# An antibody Fv against a DUF2007 domain

This site poses a problem of mixed chemistry. On a mostly helical surface, hydrophobic side chains lie beside acids, lysines and very small residues, so a binder has to reconcile close packing with charged groups that need water or a partner. The target is a DUF2007 domain-containing protein from a candidate division KSB1 bacterium, possibly one domain of the full protein.

Target sequence: MRQKQVVVGKFDNAFEAEIAKGHLAAAGIDASILKDDGGGMFPSLQQTAGVQLVVAETQEKEARAILQEKSILT

Starting Fv: VH: EVQLVESGGGLVQPGGSLRLSCAASGFTLGIYFLHWVRQAPGQGLEWVAYIFPPLGTTSYADSVKGRFTISADTSKNTAYLQMNSLRAEDTAVYYCARLGFDLGRIRAPLTFDYWGQGTLVTVSS VL: DIQMTQSPSSLSASVGDRVTITCRASQSISNLFAWYQQKPGKAPKLLIYSVSNLQSGVPSRFSGSRSGTDFTLTISSLQPEDFATYYCQQLDDDTRRATFGQGTKVEIK

The two are predicted to dock like this:
Amino acid sequence: MRQKQVVVGKFDNAFEAEIAKGHLAAAGIDASILKDDGGGMFPSLQQTAGVQLVVAETQEKEARAILQEKSILT
Amino acid sequence: EVQLVESGGGLVQPGGSLRLSCAASGFTLGIYFLHWVRQAPGQGLEWVAYIFPPLGTTSYADSVKGRFTISADTSKNTAYLQMNSLRAEDTAVYYCARLGFDLGRIRAPLTFDYWGQGTLVTVSS
Amino acid sequence: DIQMTQSPSSLSASVGDRVTITCRASQSISNLFAWYQQKPGKAPKLLIYSVSNLQSGVPSRFSGSRSGTDFTLTISSLQPEDFATYYCQQLDDDTRRATFGQGTKVEIK
Repeated sequence: MRQKQVVVGKFDNAFEAEIAKGHLAAAGIDASILKDDGGGMFPSLQQTAGVQLVVAETQEKEARAILQEKSILT
Repeated sequence: EVQLVESGGGLVQPGGSLRLSCAASGFTLGIYFLHWVRQAPGQGLEWVAYIFPPLGTTSYADSVKGRFTISADTSKNTAYLQMNSLRAEDTAVYYCARLGFDLGRIRAPLTFDYWGQGTLVTVSS
Repeated sequence: DIQMTQSPSSLSASVGDRVTITCRASQSISNLFAWYQQKPGKAPKLLIYSVSNLQSGVPSRFSGSRSGTDFTLTISSLQPEDFATYYCQQLDDDTRRATFGQGTKVEIK
């Protein structure tokens, strides 16, 4: 059964999104990076749309808490 | 104190193998991109590889792809560079470097903020 | 493959001189771009990140700028401790790969 996915973070580049995904993975949360490929053809679109990190809706609260804690710990 | 300490360099024959270690202290290596960058004597900096331990993702420079393998043991806070089929042009000081990050938009982003002292690899018959 | 071409490869200058070093990317790149200083026998030291932001502890005589694919490091008034080799570096957002320029050696005249 596929769950609804929700955005839990928006980042300026794929590196930051991957770091965030890695922190969620360490806590057992499966996340996906959605990159607006308009940046590859239209760099201004990537700057506007950013890079999104999504999780299952059921993990949204935990994911947001972990991403908040990571910012504090660094 | 954030520190990176490389070890395992030495003299090796062409076609030989060597394993470098990068021991991290003062931070959790398992949540950072960790890179190897090398510098041949009298030459510039050349990026070699990275690992991102949380996801196990890696990438390699074309000059070493298929011969070098980067890995990490997060329980030891240590990264490794296994170098096989070594050539004379692999002679260099090998640095490990952390890719620093800050999720704030105006802070010091994605740059090599801490480097080790380097370890010398000499490939010579 | 993104290549970073630095110019000049070396220069001689006197204390107090204004020094400009240029790095050209072979294609359009993001602002994940940095300048490093390296002295003999030492690891590189970060000077400028994200094109124009000064790293903590780096003197304000250093500055960085960008025009298209051309990136510039400027030292407004060269000091004795600034004689070193300088490298530009880009980080490719798509491949996660880094590329350095070949370096610029700044020598005392």

All structures and outcomes here come from computational prediction, and none is measured. Binder residues carry H: or L: for the heavy or light chain, numbered sequentially along each, and target residues have no prefix. Each variant is built on and compared with the baseline, the best design up to that point.

## The light-chain loops and CDR-H1

As for L:L91→P, the binder is predicted to end up binding worse. The CDR-L3 leucine packs against F15, while the proline variant yields no reliable pose. Proline shortens the side chain and restricts the backbone, and either could unsettle this part of the loop.

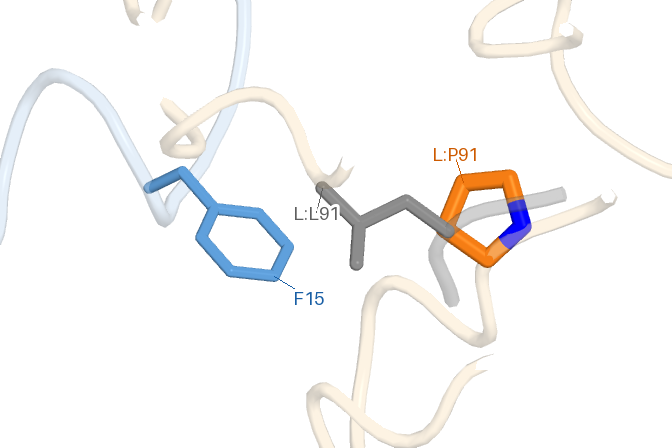
L:L91→P beside F15, overlaid on the baseline pose, with the old side chain in gray, the new one in orange and the target in blue. Dashes in these pictures mark polar contacts in a single prediction; the text follows the consensus of the predictions, so the two can differ.

Combining H:I31→V with L:L32→S seems to diminish predicted affinity. In the baseline, H:I31 in CDR-H1 rests on H23 and L:L32 in CDR-L1 rests on N13. Both replacements are smaller and may fall short of their partners, but the variant cannot be placed with confidence, and neither change can be blamed alone.

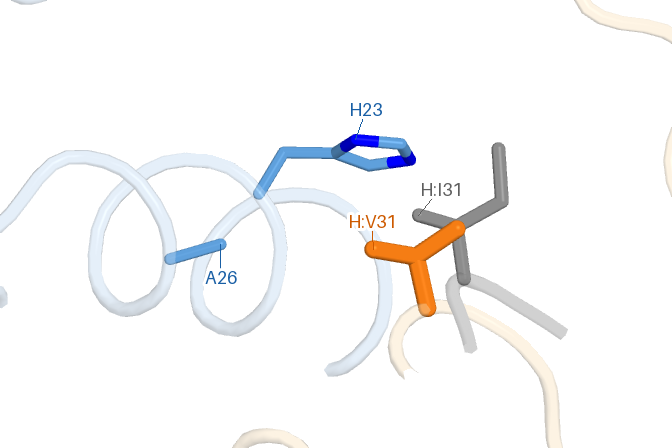
H:I31→V with target residues H23 and A26.

With L:R96→I, the binder is expected to bind less tightly. This CDR-L3 arginine lies against F15 and forms a salt bridge with E18. Isoleucine offers hydrophobic surface but no charge, so the uncertain pose that results plausibly reflects an acid left without its partner.

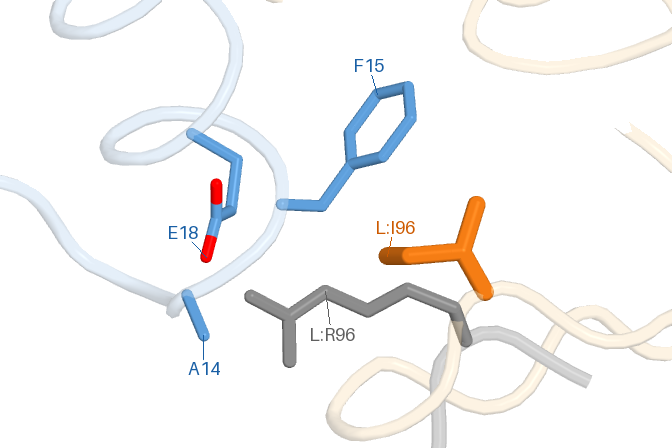
L:R96→I with A14, F15 and E18.

## Aromatic residues of the heavy chain

Once H:Y32→W is made, the modelled interaction stays about as strong as in the baseline. The CDR-H1 tyrosine only grazes T74 at the target's C-terminus, and tryptophan makes no consistent contact. The larger ring apparently finds nothing useful to cover.

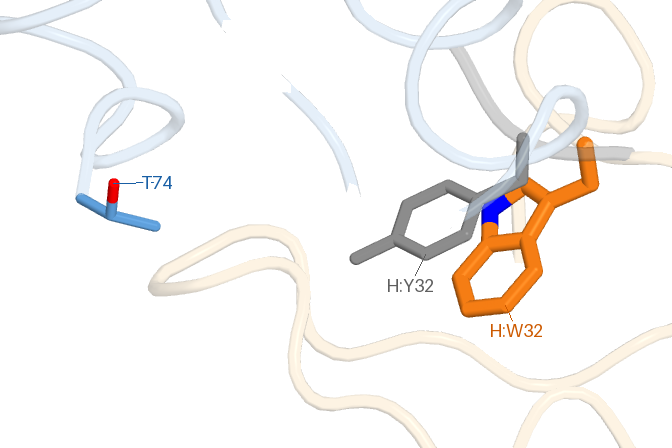
H:Y32→W with T74.

With H:F33→D, predicted binding weakens. The CDR-H1 phenylalanine sits against F15, E18 and I19, and the aspartate variant has no dependable pose. The change probably costs twice, by uncovering hydrophobic surface and by bringing a negative charge close to E18.

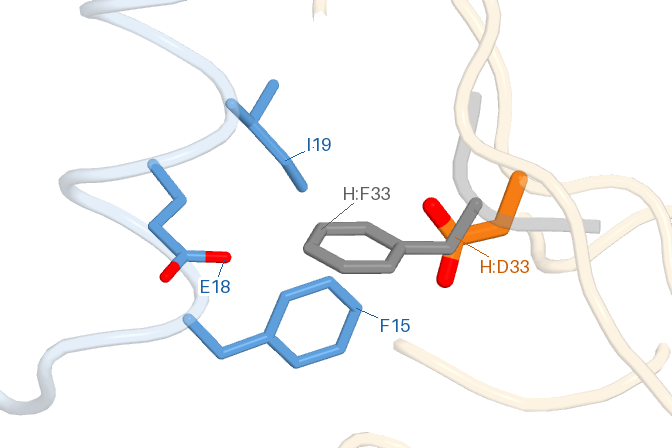
H:F33→D with F15, E18 and I19.

Variant H:F52→T has lower computed affinity than the baseline. The CDR-H2 ring spans E18, I19 and G22, where glycine's lack of a side chain lets a large group approach the helix. No convincing pose emerges with threonine, which is probably too short and polar to fill that space.

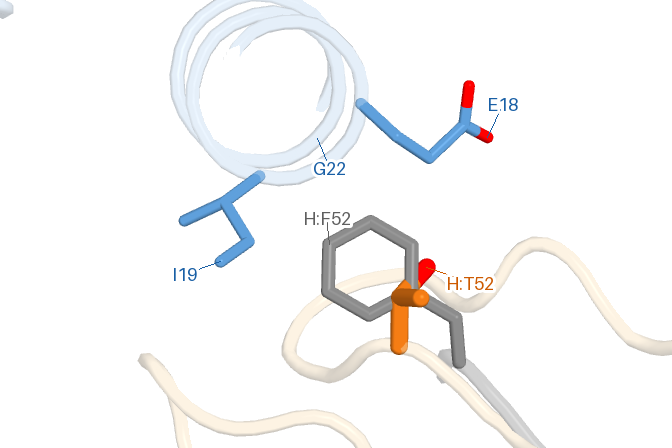
H:F52→T with E18, I19 and G22.

As for H:F101→V, the model has the binder ending up about where it was. Valine at this CDR-H3 position packs against I19 just as phenylalanine does, suggesting that the contact does not require a ring.

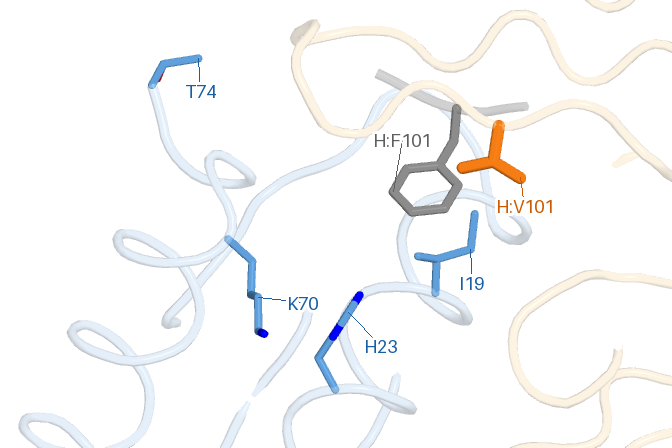
H:F101→V with I19, H23, K70 and T74.

Pairing H:F101→T with L:L91→K seems to leave predicted affinity intact. Threonine still meets I19 and lysine still meets F15, although H:I31 loses its contact with H23. Lysine's methylene chain can presumably stand in for leucine, which suggests that the trouble with proline lay in its shape or backbone restraint. The paired changes could also mask each other's effects.

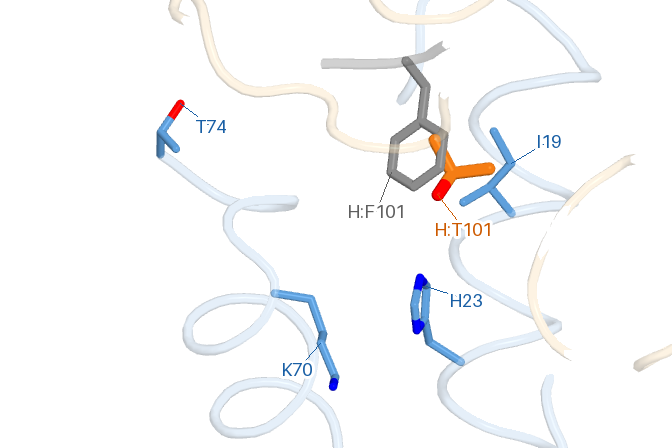
H:F101→T with I19, H23, K70 and T74.

With H:F101→Y, the binder is expected to bind more tightly, and this variant becomes the baseline. Tyrosine keeps the packing on I19, so the contacts at this stage do not explain the gain. A hydroxyl on the end of a ring may reach polar neighbors that phenylalanine, valine and threonine cannot engage.

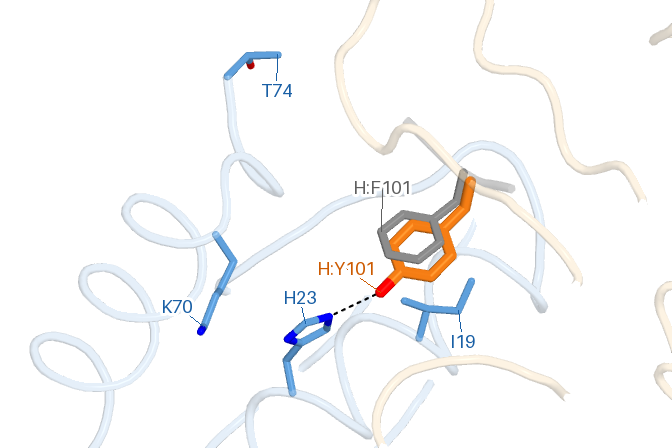
H:F101→Y with I19, H23, K70 and T74.

Once H:F52→D is made, the predicted interaction is severely undermined. The ring's packing on E18, I19 and G22 gives way to a complex the model cannot settle. Aspartate is small, like threonine, and also puts an acid beside E18, which may add repulsion to the lost packing.

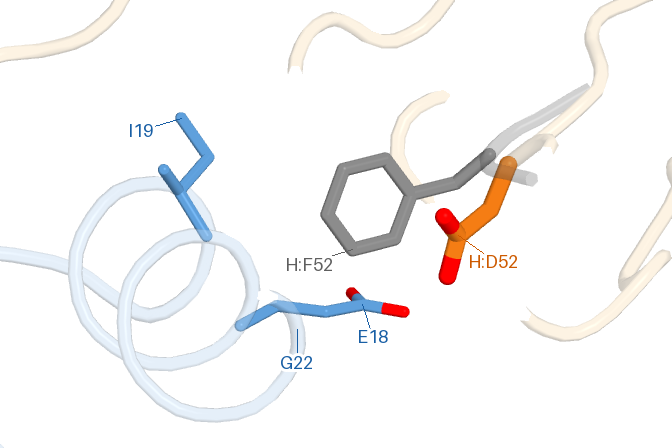
H:F52→D, overlaid on the baseline pose, with E18, I19 and G22.

With H:F52→Q and H:L103→H together, computed binding weakens sharply. Glutamine replaces the same ring, histidine replaces a CDR-H3 leucine that only brushes S71 and I72, and no trustworthy pose results. The earlier polar substitutions make H:52 the likelier cause, though the histidine is not tested alone.

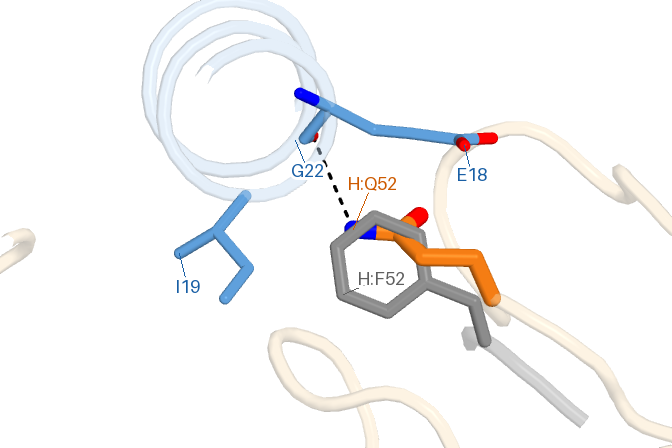
H:F52→Q with E18, I19 and G22.

## The acidic stretch of CDR-L3

Variant L:D92→M has lower predicted affinity than the baseline. Both aspartate and methionine make only glancing contact with F15, but nearby L:D94 loses its salt bridge with K35 on a target strand. The effect may be indirect, with L:D92 helping to hold the loop in position.

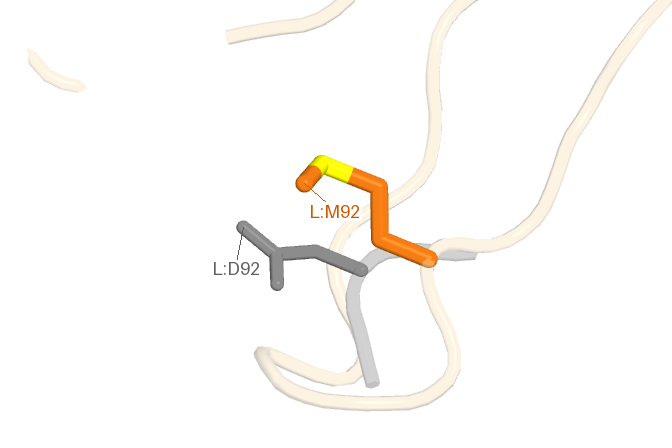
L:D92→M, with no target residue near enough to be drawn.

As for L:D93→Q, the binder is predicted to end up binding about as well as before. The aspartate packs on N13 and A14, hydrogen-bonds to the A14 backbone and pairs with K35, whereas glutamine just skims N13 and F15. The H:T57 hydrogen bond to E18, the L:L32 contact with N13 and the L:D94 bridge to K35 also disappear.

The contacts do not explain why so much loss costs so little. They do caution against attributing the methionine result to the K35 bridge alone.

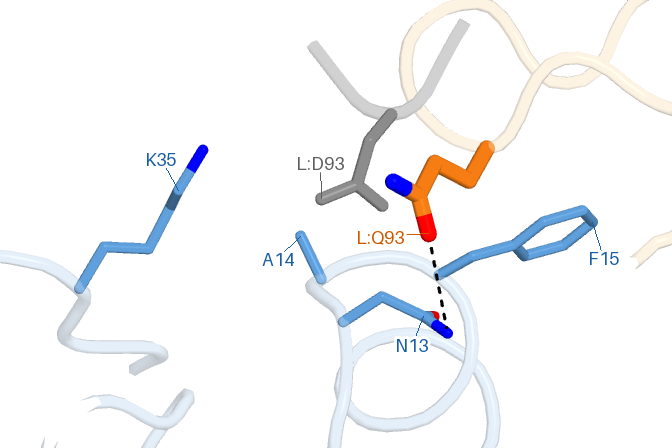
L:D93→Q with N13, A14, F15 and K35.

## The rim of the site and the surroundings of E18

H:R105→A seems to enhance predicted affinity, and the change joins H:Y101 in the baseline. The CDR-H3 arginine lies against T74, while alanine has no lasting contact with the target. No new contact accounts for the gain, but removing a long, flexible, charged side chain may let the loop settle more easily.

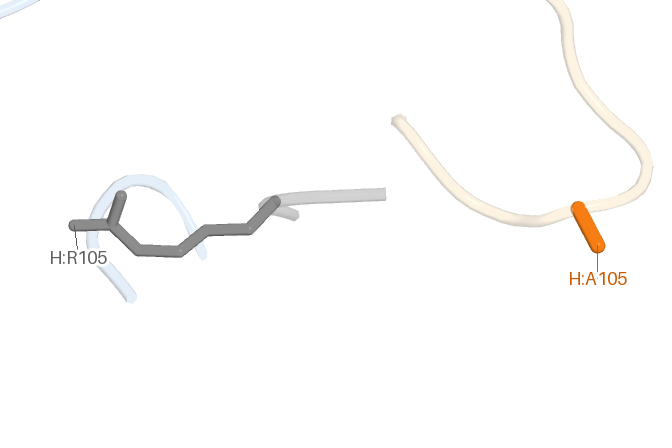
H:R105→A, with the old binder overlaid on the new pose and no target residue near enough to be drawn.

With H:I31→L and H:P54→V, the binder is expected to bind more tightly, and both changes are carried forward. Leucine keeps the contact with H23. In CDR-H2, valine covers A26 as well as the G22 that proline already touched, and elsewhere H:A108 comes to rest on E16. Broader coverage of the helix is a plausible reason, though the credit cannot be divided between the changes.

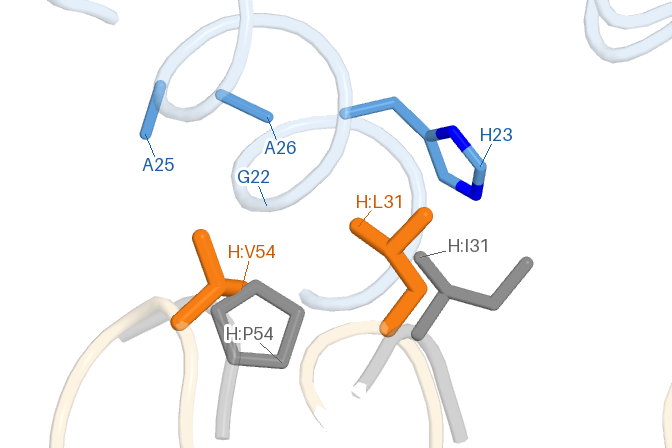
H:P54→V and H:I31→L with G22, H23, A25 and A26.

Once H:F52→L and L:R96→K are made, the modelled interaction is roughly preserved, and the baseline stays as it is. Leucine keeps contact with E18 but not with I19 or G22. Lysine gives up the arginine's contact with A14, retains F15, and both packs against and pairs with E18. Set against the earlier variants, this suggests that hydrophobic bulk at H:52 and positive charge at L:96 matter more than the exact residues.

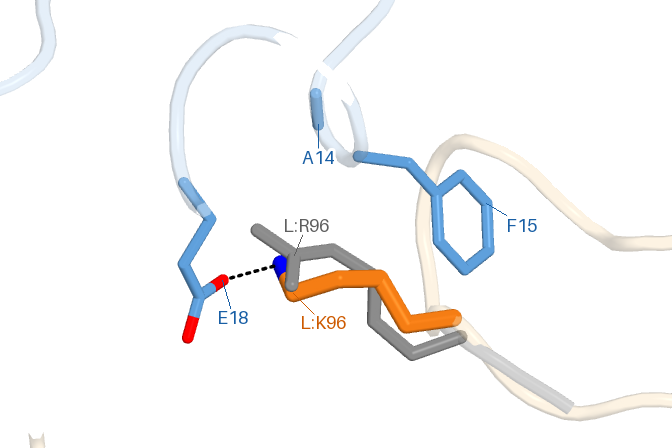
L:R96→K with A14, F15 and E18.

## The interface as a whole

The best design carries H:I31→L, H:P54→V, H:F101→Y and H:R105→A, with the light chain unchanged. It is predicted to bind far better than the starting Fv, and its interface is modelled with confidence. In this complex H:Y101 hydrogen-bonds to H23, which may explain the advantage of tyrosine.

Final Fv: VH: EVQLVESGGGLVQPGGSLRLSCAASGFTLGLYFLHWVRQAPGQGLEWVAYIFPVLGTTSYADSVKGRFTISADTSKNTAYLQMNSLRAEDTAVYYCARLGYDLGAIRAPLTFDYWGQGTLVTVSS VL: DIQMTQSPSSLSASVGDRVTITCRASQSISNLFAWYQQKPGKAPKLLIYSVSNLQSGVPSRFSGSRSGTDFTLTISSLQPEDFATYYCQQLDDDTRRATFGQGTKVEIK

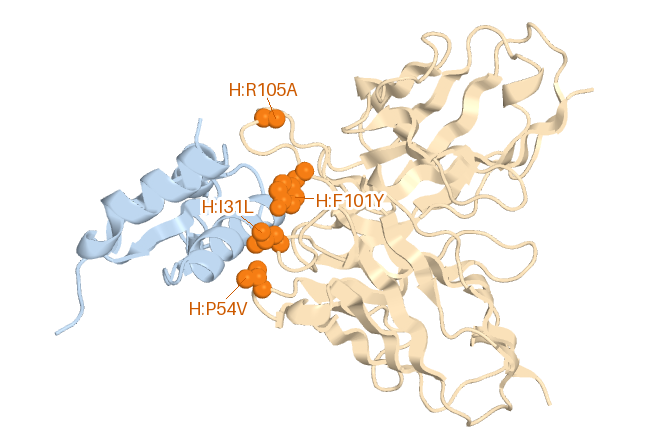
The final complex, with the target in pale blue, the binder in pale orange and the side chains that differ from the start as orange spheres.

The predictions favor a binder that covers the helical face around F15, I19 and G22 with nonpolar side chains while giving E18 a positive partner. That means an aromatic at H:33, phenylalanine or possibly leucine at H:52, and arginine or possibly lysine at L:96. H:L55, H:L99, H:L110 and L:L91 complete the packing, although only the last of these is varied.

Toward the edges, the predictions favor tyrosine at H:101, the combination of H:L31 and H:V54 over H23 and A26, alanine over arginine at H:105, and keeping L:D92. Positions H:32 and L:93 each tolerate the one substitution tried.

They disfavor acids at H:33 or H:52, polar replacements for H:F52, an uncharged isoleucine at L:96, proline at L:91, and shrinking H:31 and L:32 together.